# Nanobody variants against peptide deformylase 2

The site on peptide deformylase 2 from Geobacillus stearothermophilus poses a mixed chemical problem. Much of it is loop, where glycines and polar backbone groups lie among hydrophobic and charged side chains, so a binder has to bury surface without stranding hydrogen-bonding partners. All structures and binding effects described here are computed, and none is measured.

Target: MITMKDIIKEGHPTLRKVAEPVPLPPSEEDKRILQSLLDYVKMSQDPELAAKYGLRPGIGLAAPQINVSKRMIAVHVTDENGTLYSYALFNPKIVSHSVQQCYLTTGEGCLSVDRDVPGYVLRYARITVTGTTLDGEEVTLRLKGLPAIVFQHEIDHLNGIMFYDRINPADPFQVPDGAIPIGR

Starting nanobody: QWQLVESGGGLVQAGGSLRLSCTASGFTVSDRLMGWYRQTAGNEREWVAFISSDGSTYYADSVKGRFTISRDNAKNTVYLQMNSLKPEDTAVYYCAARRFPIDISYILTEFYWGQGTPVTVSS

Co-folded model of the target and the binder:
Amino acid sequence: MITMKDIIKEGHPTLRKVAEPVPLPPSEEDKRILQSLLDYVKMSQDPELAAKYGLRPGIGLAAPQINVSKRMIAVHVTDENGTLYSYALFNPKIVSHSVQQCYLTTGEGCLSVDRDVPGYVLRYARITVTGTTLDGEEVTLRLKGLPAIVFQHEIDHLNGIMFYDRINPADPFQVPDGAIPIGR
Amino acid sequence: QWQLVESGGGLVQAGGSLRLSCTASGFTVSDRLMGWYRQTAGNEREWVAFISSDGSTYYADSVKGRFTISRDNAKNTVYLQMNSLKPEDTAVYYCAARRFPIDISYILTEFYWGQGTPVTVSS
């Protein structure tokens, strides 16, 4: 079971590495790790369990954040239409994306970052992601809005990219014309 | 538990100045991103300015050089000093606080809003 003491923080070299692909079919250890990422995200969103285990709330988690340099992510997020996106994937990959961009109007945070970082994080408005489930099945996901932002955030961790790397350093709240604000 | 109370709005002539205040209770303003938005009838809220936990300030292009955001930590209050006011600055001004405290890091984003304070700039 993952807890906050397993979450590594900015400055740790693993967060800046490109994570290795997971060999398929995955080992039992790799399945256990991927399942534990999803379990953390789900438990962290239950107020009773989060308080019991001292979990910071999260809607996504990547294996590098627990010091495992492997291409695994978990996402558990409900969009503003009430649609649940709950996925645990080996080797997730963005295979196509829109030209149009979007951003969260309140900015982004990260379980591995303890400071309040100002700025809008620019993301592709729509993406297509492939990956392999715990059951060994390949999925193709067409995503927009909040789930698309979360998947891009977690896949960036697999490439050693932190959310603040995508903030305009000259004007952190500047956005391109036509970028879609995502917020509430 | 959280509360944001804006004050200082009113009627002012073009070229004039006005100072808005936003007093917070239930949390500490220096722990999070604080800001101002404004809204005209029938439109979405427009970002005006932010002040981050480290005190850095950021402004929309439409107000840069005319407006100054600041904070008094002892009074738990954020200010917006508005100079060289124009009729197009007429709006209801809202104080905003980011709801994910610095020690809770997740992507989920939400602003907590005050009730707003109206500002009218006459020509």

Numbering is sequential along each chain and follows no antibody scheme. Each trial makes one mutation in the parent, the best design so far.

1. I102N, in CDR3, leaves predicted binding about the same. The binder's Ile102 hydrogen-bonds through its backbone to target Arg56, whereas the asparagine only grazes target Pro57. New contacts nearby, including those of binder Ser105 with target Gly58 and Ile59, may compensate. The parent stays.

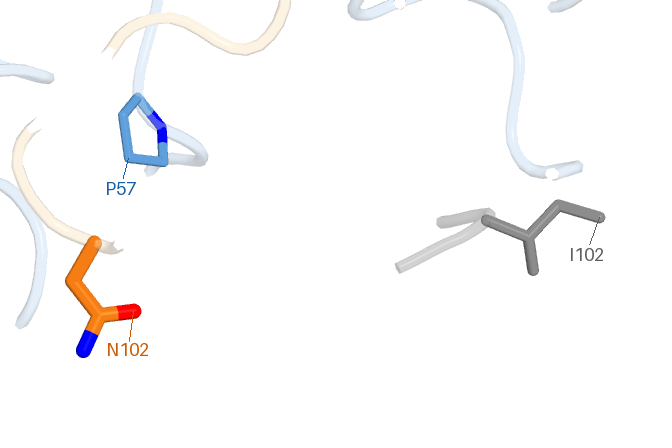
I102N near target Pro57, with the old binder laid onto the new pose, the old side chain in gray, the new in orange and the target in blue. Only one of the repeated predictions is pictured each time, with dashes for its possible hydrogen bonds; the text follows the consensus of the predictions, so the two can differ.

2. Y106V, also in CDR3, is level with the parent by the score and is not kept. The tyrosine rests against target Pro57. Valine instead contacts target Ile59, Gly60, His153 and Glu154, and its backbone hydrogen-bonds to target Gly109 and His153. Binder Tyr58 loses target Pro118, but the contacts do not really explain why the gains bring no benefit.

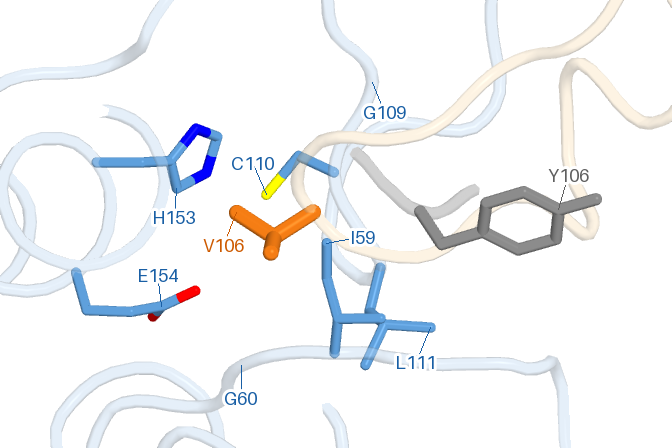
Y106V with target Ile59, Gly60, Gly109, His153 and Glu154.

3. I104L is predicted to weaken binding and is dropped. The CDR3 isoleucine only brushes target Arg56 and Pro57, and with leucine the binder cannot be placed reliably, so the contacts offer no explanation.

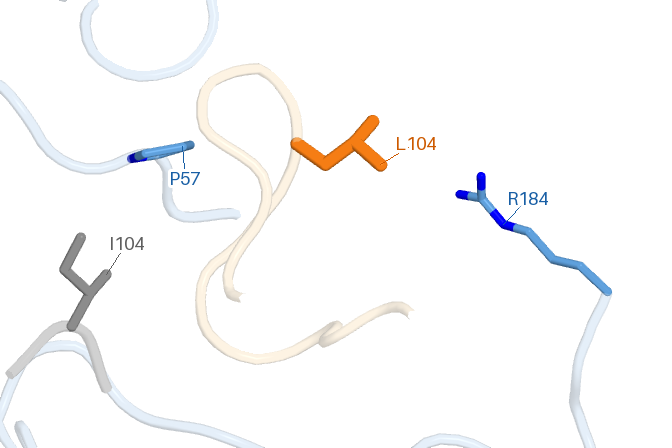
I104L with target Pro57 and Arg184, the old binder laid onto the new pose.

4. With T109F in CDR3, the modelled interaction gets much stronger. The threonine touches and hydrogen-bonds to target Thr106, while phenylalanine lies along the target loop from Thr106 to Gly109. Broader coverage by the ring probably outweighs both the missing hydroxyl and the contact lost between binder Ile107 and target Val150. This variant becomes the parent.

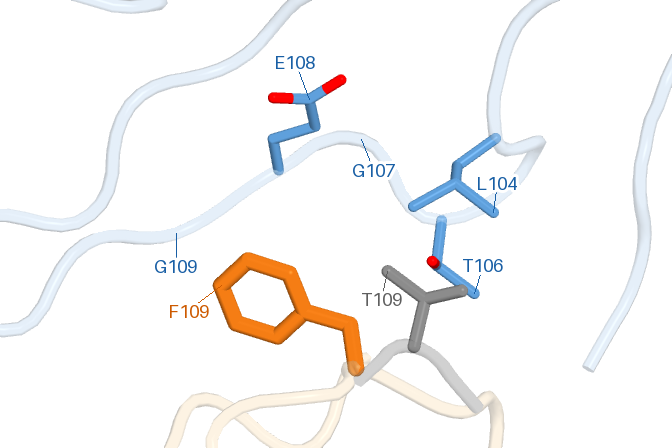
T109F with target Leu104 and the loop from Thr106 to Gly109.

5. I104S has a positive predicted effect and is carried forward. Both isoleucine and serine make only glancing contact with target Pro57, so the contacts do not account for the gain. A smaller side chain may be easier for the binder loop to accommodate.

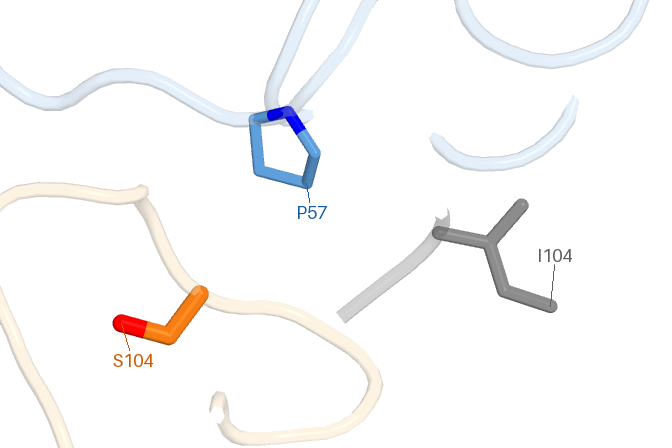
I104S near target Pro57, the old binder laid onto the new pose.

6. S104V makes no appreciable difference to predicted binding, and serine stays. Valine reaches target Gln45 and sits more fully against target Pro57, while binder Tyr58 loses target Pro118. Since valine does as well as serine, and isoleucine and leucine do less well, size seems to matter here more than polarity.

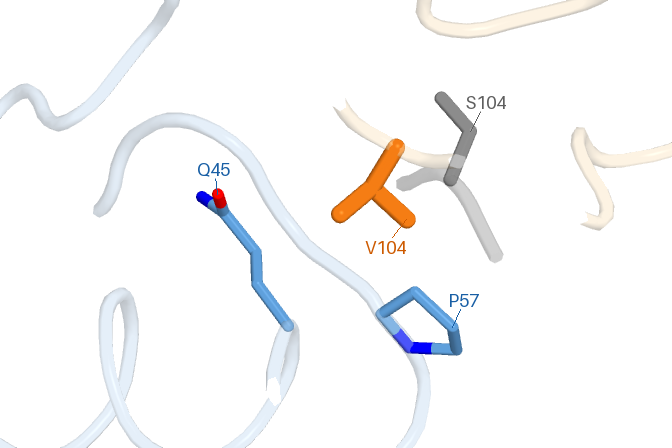
S104V with target Gln45 and Pro57.

7. I102R is neutral by the score and is not retained. Neither side chain holds a lasting target contact in this background, and new contacts elsewhere with target Leu146 and Arg184 bring no net gain. Together with the asparagine result, this suggests a tolerant position.

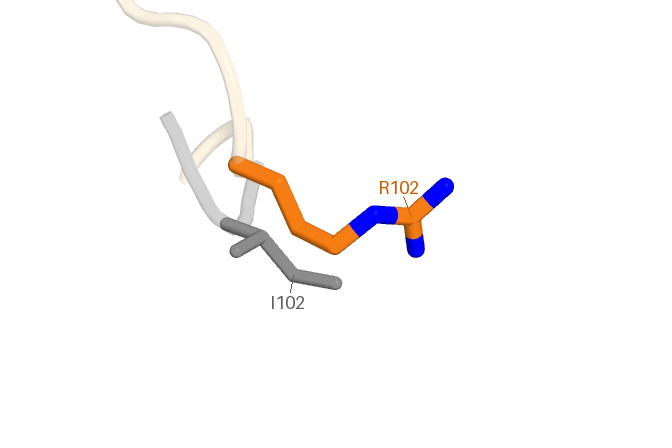
I102R, with no target residue close enough to be drawn.

8. R98L, in CDR3, is predicted to weaken binding greatly. The arginine forms a salt bridge with target Asp116 and hydrogen-bonds to the backbone of target Thr106 and Val117. A leucine side chain can do neither, and the variant has no dependable modelled pose. Arginine probably anchors the loop, and it stays.

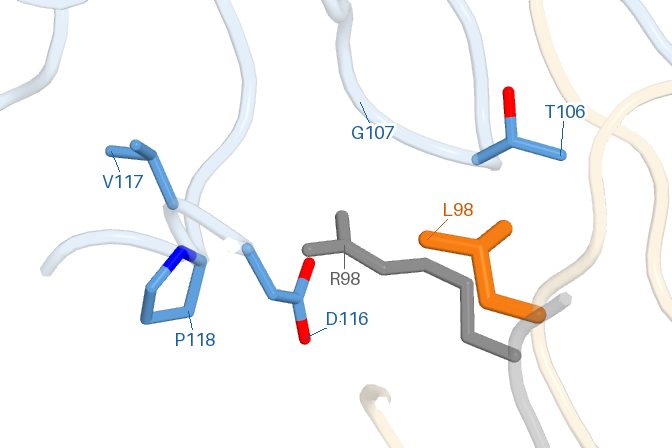
R98L with target Thr106, Gly107, Asp116, Val117 and Pro118.

9. F109G is inferior to the parent by the score and is set aside. Glycine preserves the backbone hydrogen bond to target Thr106 but gives up the ring's packing against target Thr106, Glu108 and Gly109. Fresh contacts around target Arg56 and Pro57 apparently cannot replace that surface.

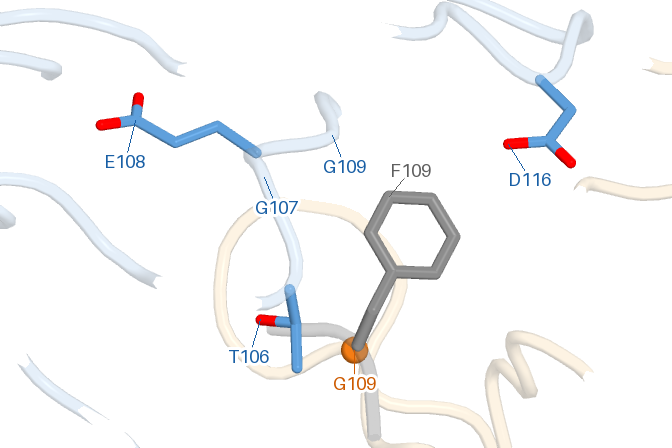
F109G with target Thr106, Gly107, Glu108, Gly109 and Asp116.

10. Y106D is predicted to strengthen binding and gives the new parent. The tyrosine hardly reaches target Pro57. Aspartate settles against target Gly58, Cys110 and Leu111, hydrogen-bonds to the backbone of target Ile59, and pairs its own backbone with those of target Pro57, Gly109 and Cys110. A short hydrogen-bond acceptor plausibly suits this backbone-lined spot well enough to offset the nearby negative charge of target Glu154.

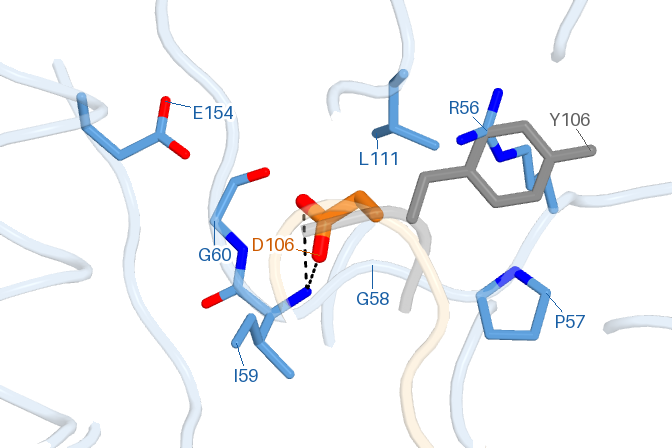
Y106D with target Pro57, Gly58, Ile59, Leu111 and Glu154.

11. D31K, in CDR1, leaves the modelled interaction essentially unchanged and is not adopted. Reversing the charge near target Asp116 might be expected to help, but both residues scarcely touch it. Elsewhere, target Arg184 gains a salt bridge with binder Glu110 and loses packing with binder Pro101 and Leu108.

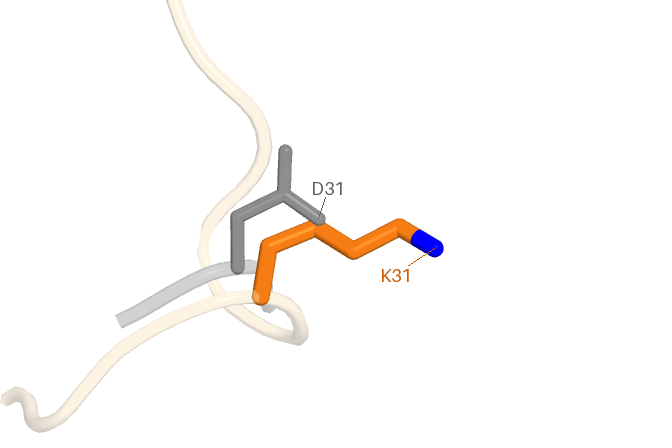
D31K, with no target residue near enough to be shown.

12. For F111L, in CDR3, the predicted effect is negative, so phenylalanine stays. Both side chains lean on target Thr106, though the ring may cover it better. Binder Pro101 also loses target Arg184, and binder Ser105 changes partners, so the cause need not be local.

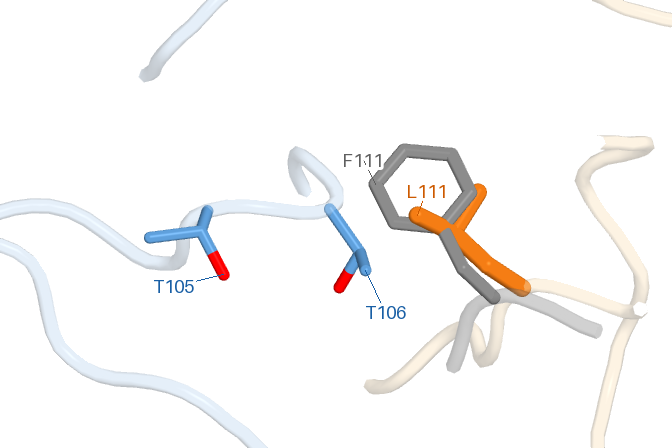
F111L with target Thr105 and Thr106.

13. With D106L, the modelled interaction gets weaker. The pose shifts, and leucine lies against target Thr78 and Asp79, with none of the aspartate's hydrogen bonds. The likely reading is that a bulkier, nonpolar side chain cannot sustain that network. The parent keeps aspartate.

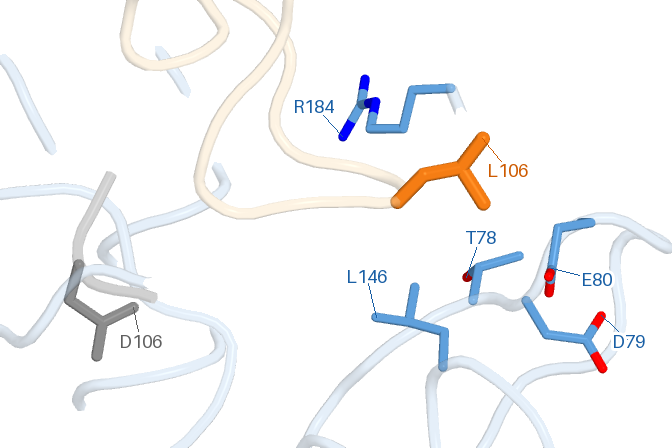
D106L with target Thr78, Asp79, Glu80, Leu146 and Arg184, the old binder laid onto the new pose.

14. F109T, which restores the starting residue, is far inferior by the score and is discarded. Threonine adds hydrogen bonds to target Thr106, but the ring's packing along that loop disappears, as does the salt bridge between binder Lys64 and target Asp171. As in trials 4 and 9, broad packing appears to be what this position needs.

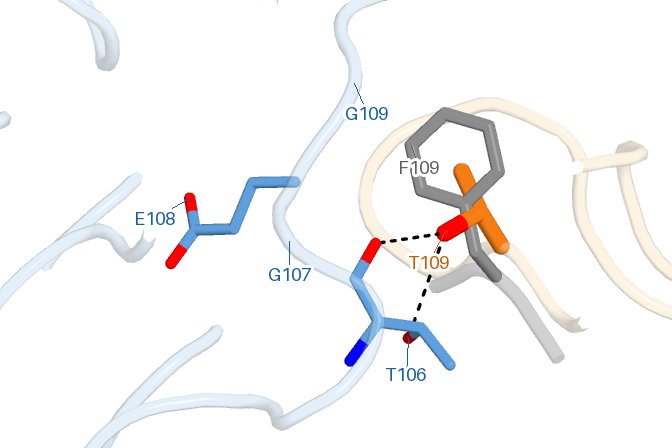
F109T with target Thr106, Gly107, Glu108 and Gly109.

15. R32Y, in CDR1, has a negative predicted effect and is not kept. Arginine and tyrosine each just skim target Asp116, so direct contacts explain little. The cost may come from removing a positive charge near that aspartate, or from indirect changes such as the lost backbone hydrogen bond between binder Asp106 and target Cys110.

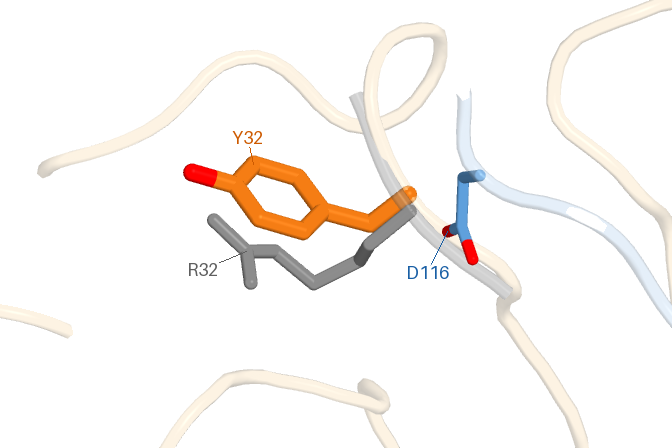
R32Y near target Asp116.

16. R32K is predicted to bind about as well as the parent, which stays. Lysine is as peripheral to target Asp116 as arginine is. Set beside the tyrosine result, this fits a preference for positive charge, although neither basic residue forms a salt bridge.

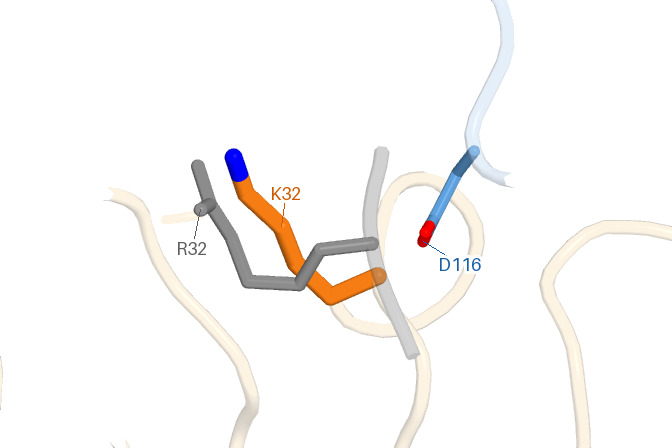
R32K near target Asp116.

17. F50S, in CDR2, has no clear predicted effect and is not carried forward. Serine still touches target Phe173, as the ring does. In the parent, binder Leu33, Trp47 and Tyr58 also meet that residue, which may make a large side chain here dispensable.

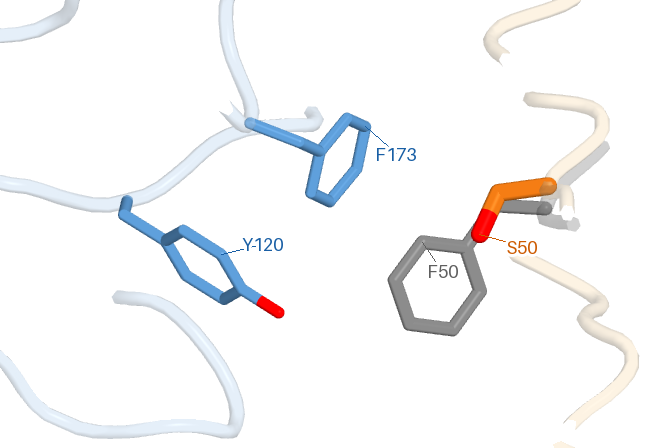
F50S with target Tyr120 and Phe173.

The best design is the one from trial 10, carrying I104S, Y106D and T109F. It is far superior to the start by the score, and its interface is predicted with confidence.

Final nanobody: QWQLVESGGGLVQAGGSLRLSCTASGFTVSDRLMGWYRQTAGNEREWVAFISSDGSTYYADSVKGRFTISRDNAKNTVYLQMNSLKPEDTAVYYCAARRFPIDSSDILFEFYWGQGTPVTVSS

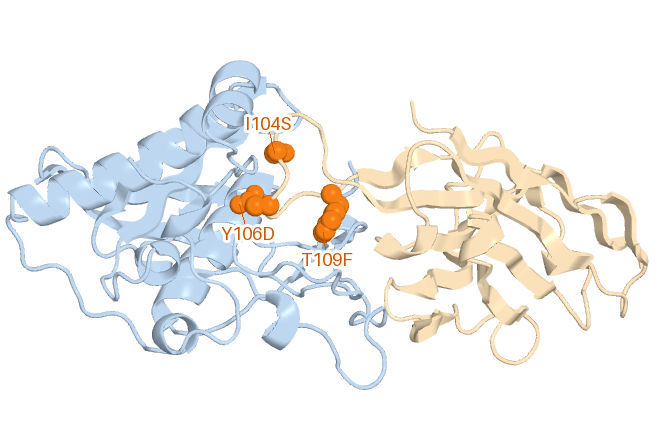
The whole final complex, with the target in pale blue, the binder in pale orange and the side chains that differ from the start as orange spheres.

The predictions favor a binder whose CDR3 combines hydrogen bonds to the target's loop backbone with broad packing. On the binder, that means arginine at 98 to pair with target Asp116, aspartate at 106 among the backbone groups around target Ile59, and phenylalanines at 109 and 111 over the target's Thr106 loop. They also favor a small residue at binder position 104 and, more tentatively, a positive one at 32.

Binder Ile107 and Leu108 add hydrophobic contact around target Ile59, and binder Leu33, Trp47 and Tyr58 gather on target Phe173, though no trial tests these positions. Binder positions 31, 50 and 102 tolerate the substitutions tried. The changes to avoid, by these predictions, are leucine at binder positions 98, 104, 106 or 111, tyrosine at 32, and glycine or threonine in place of the ring at 109.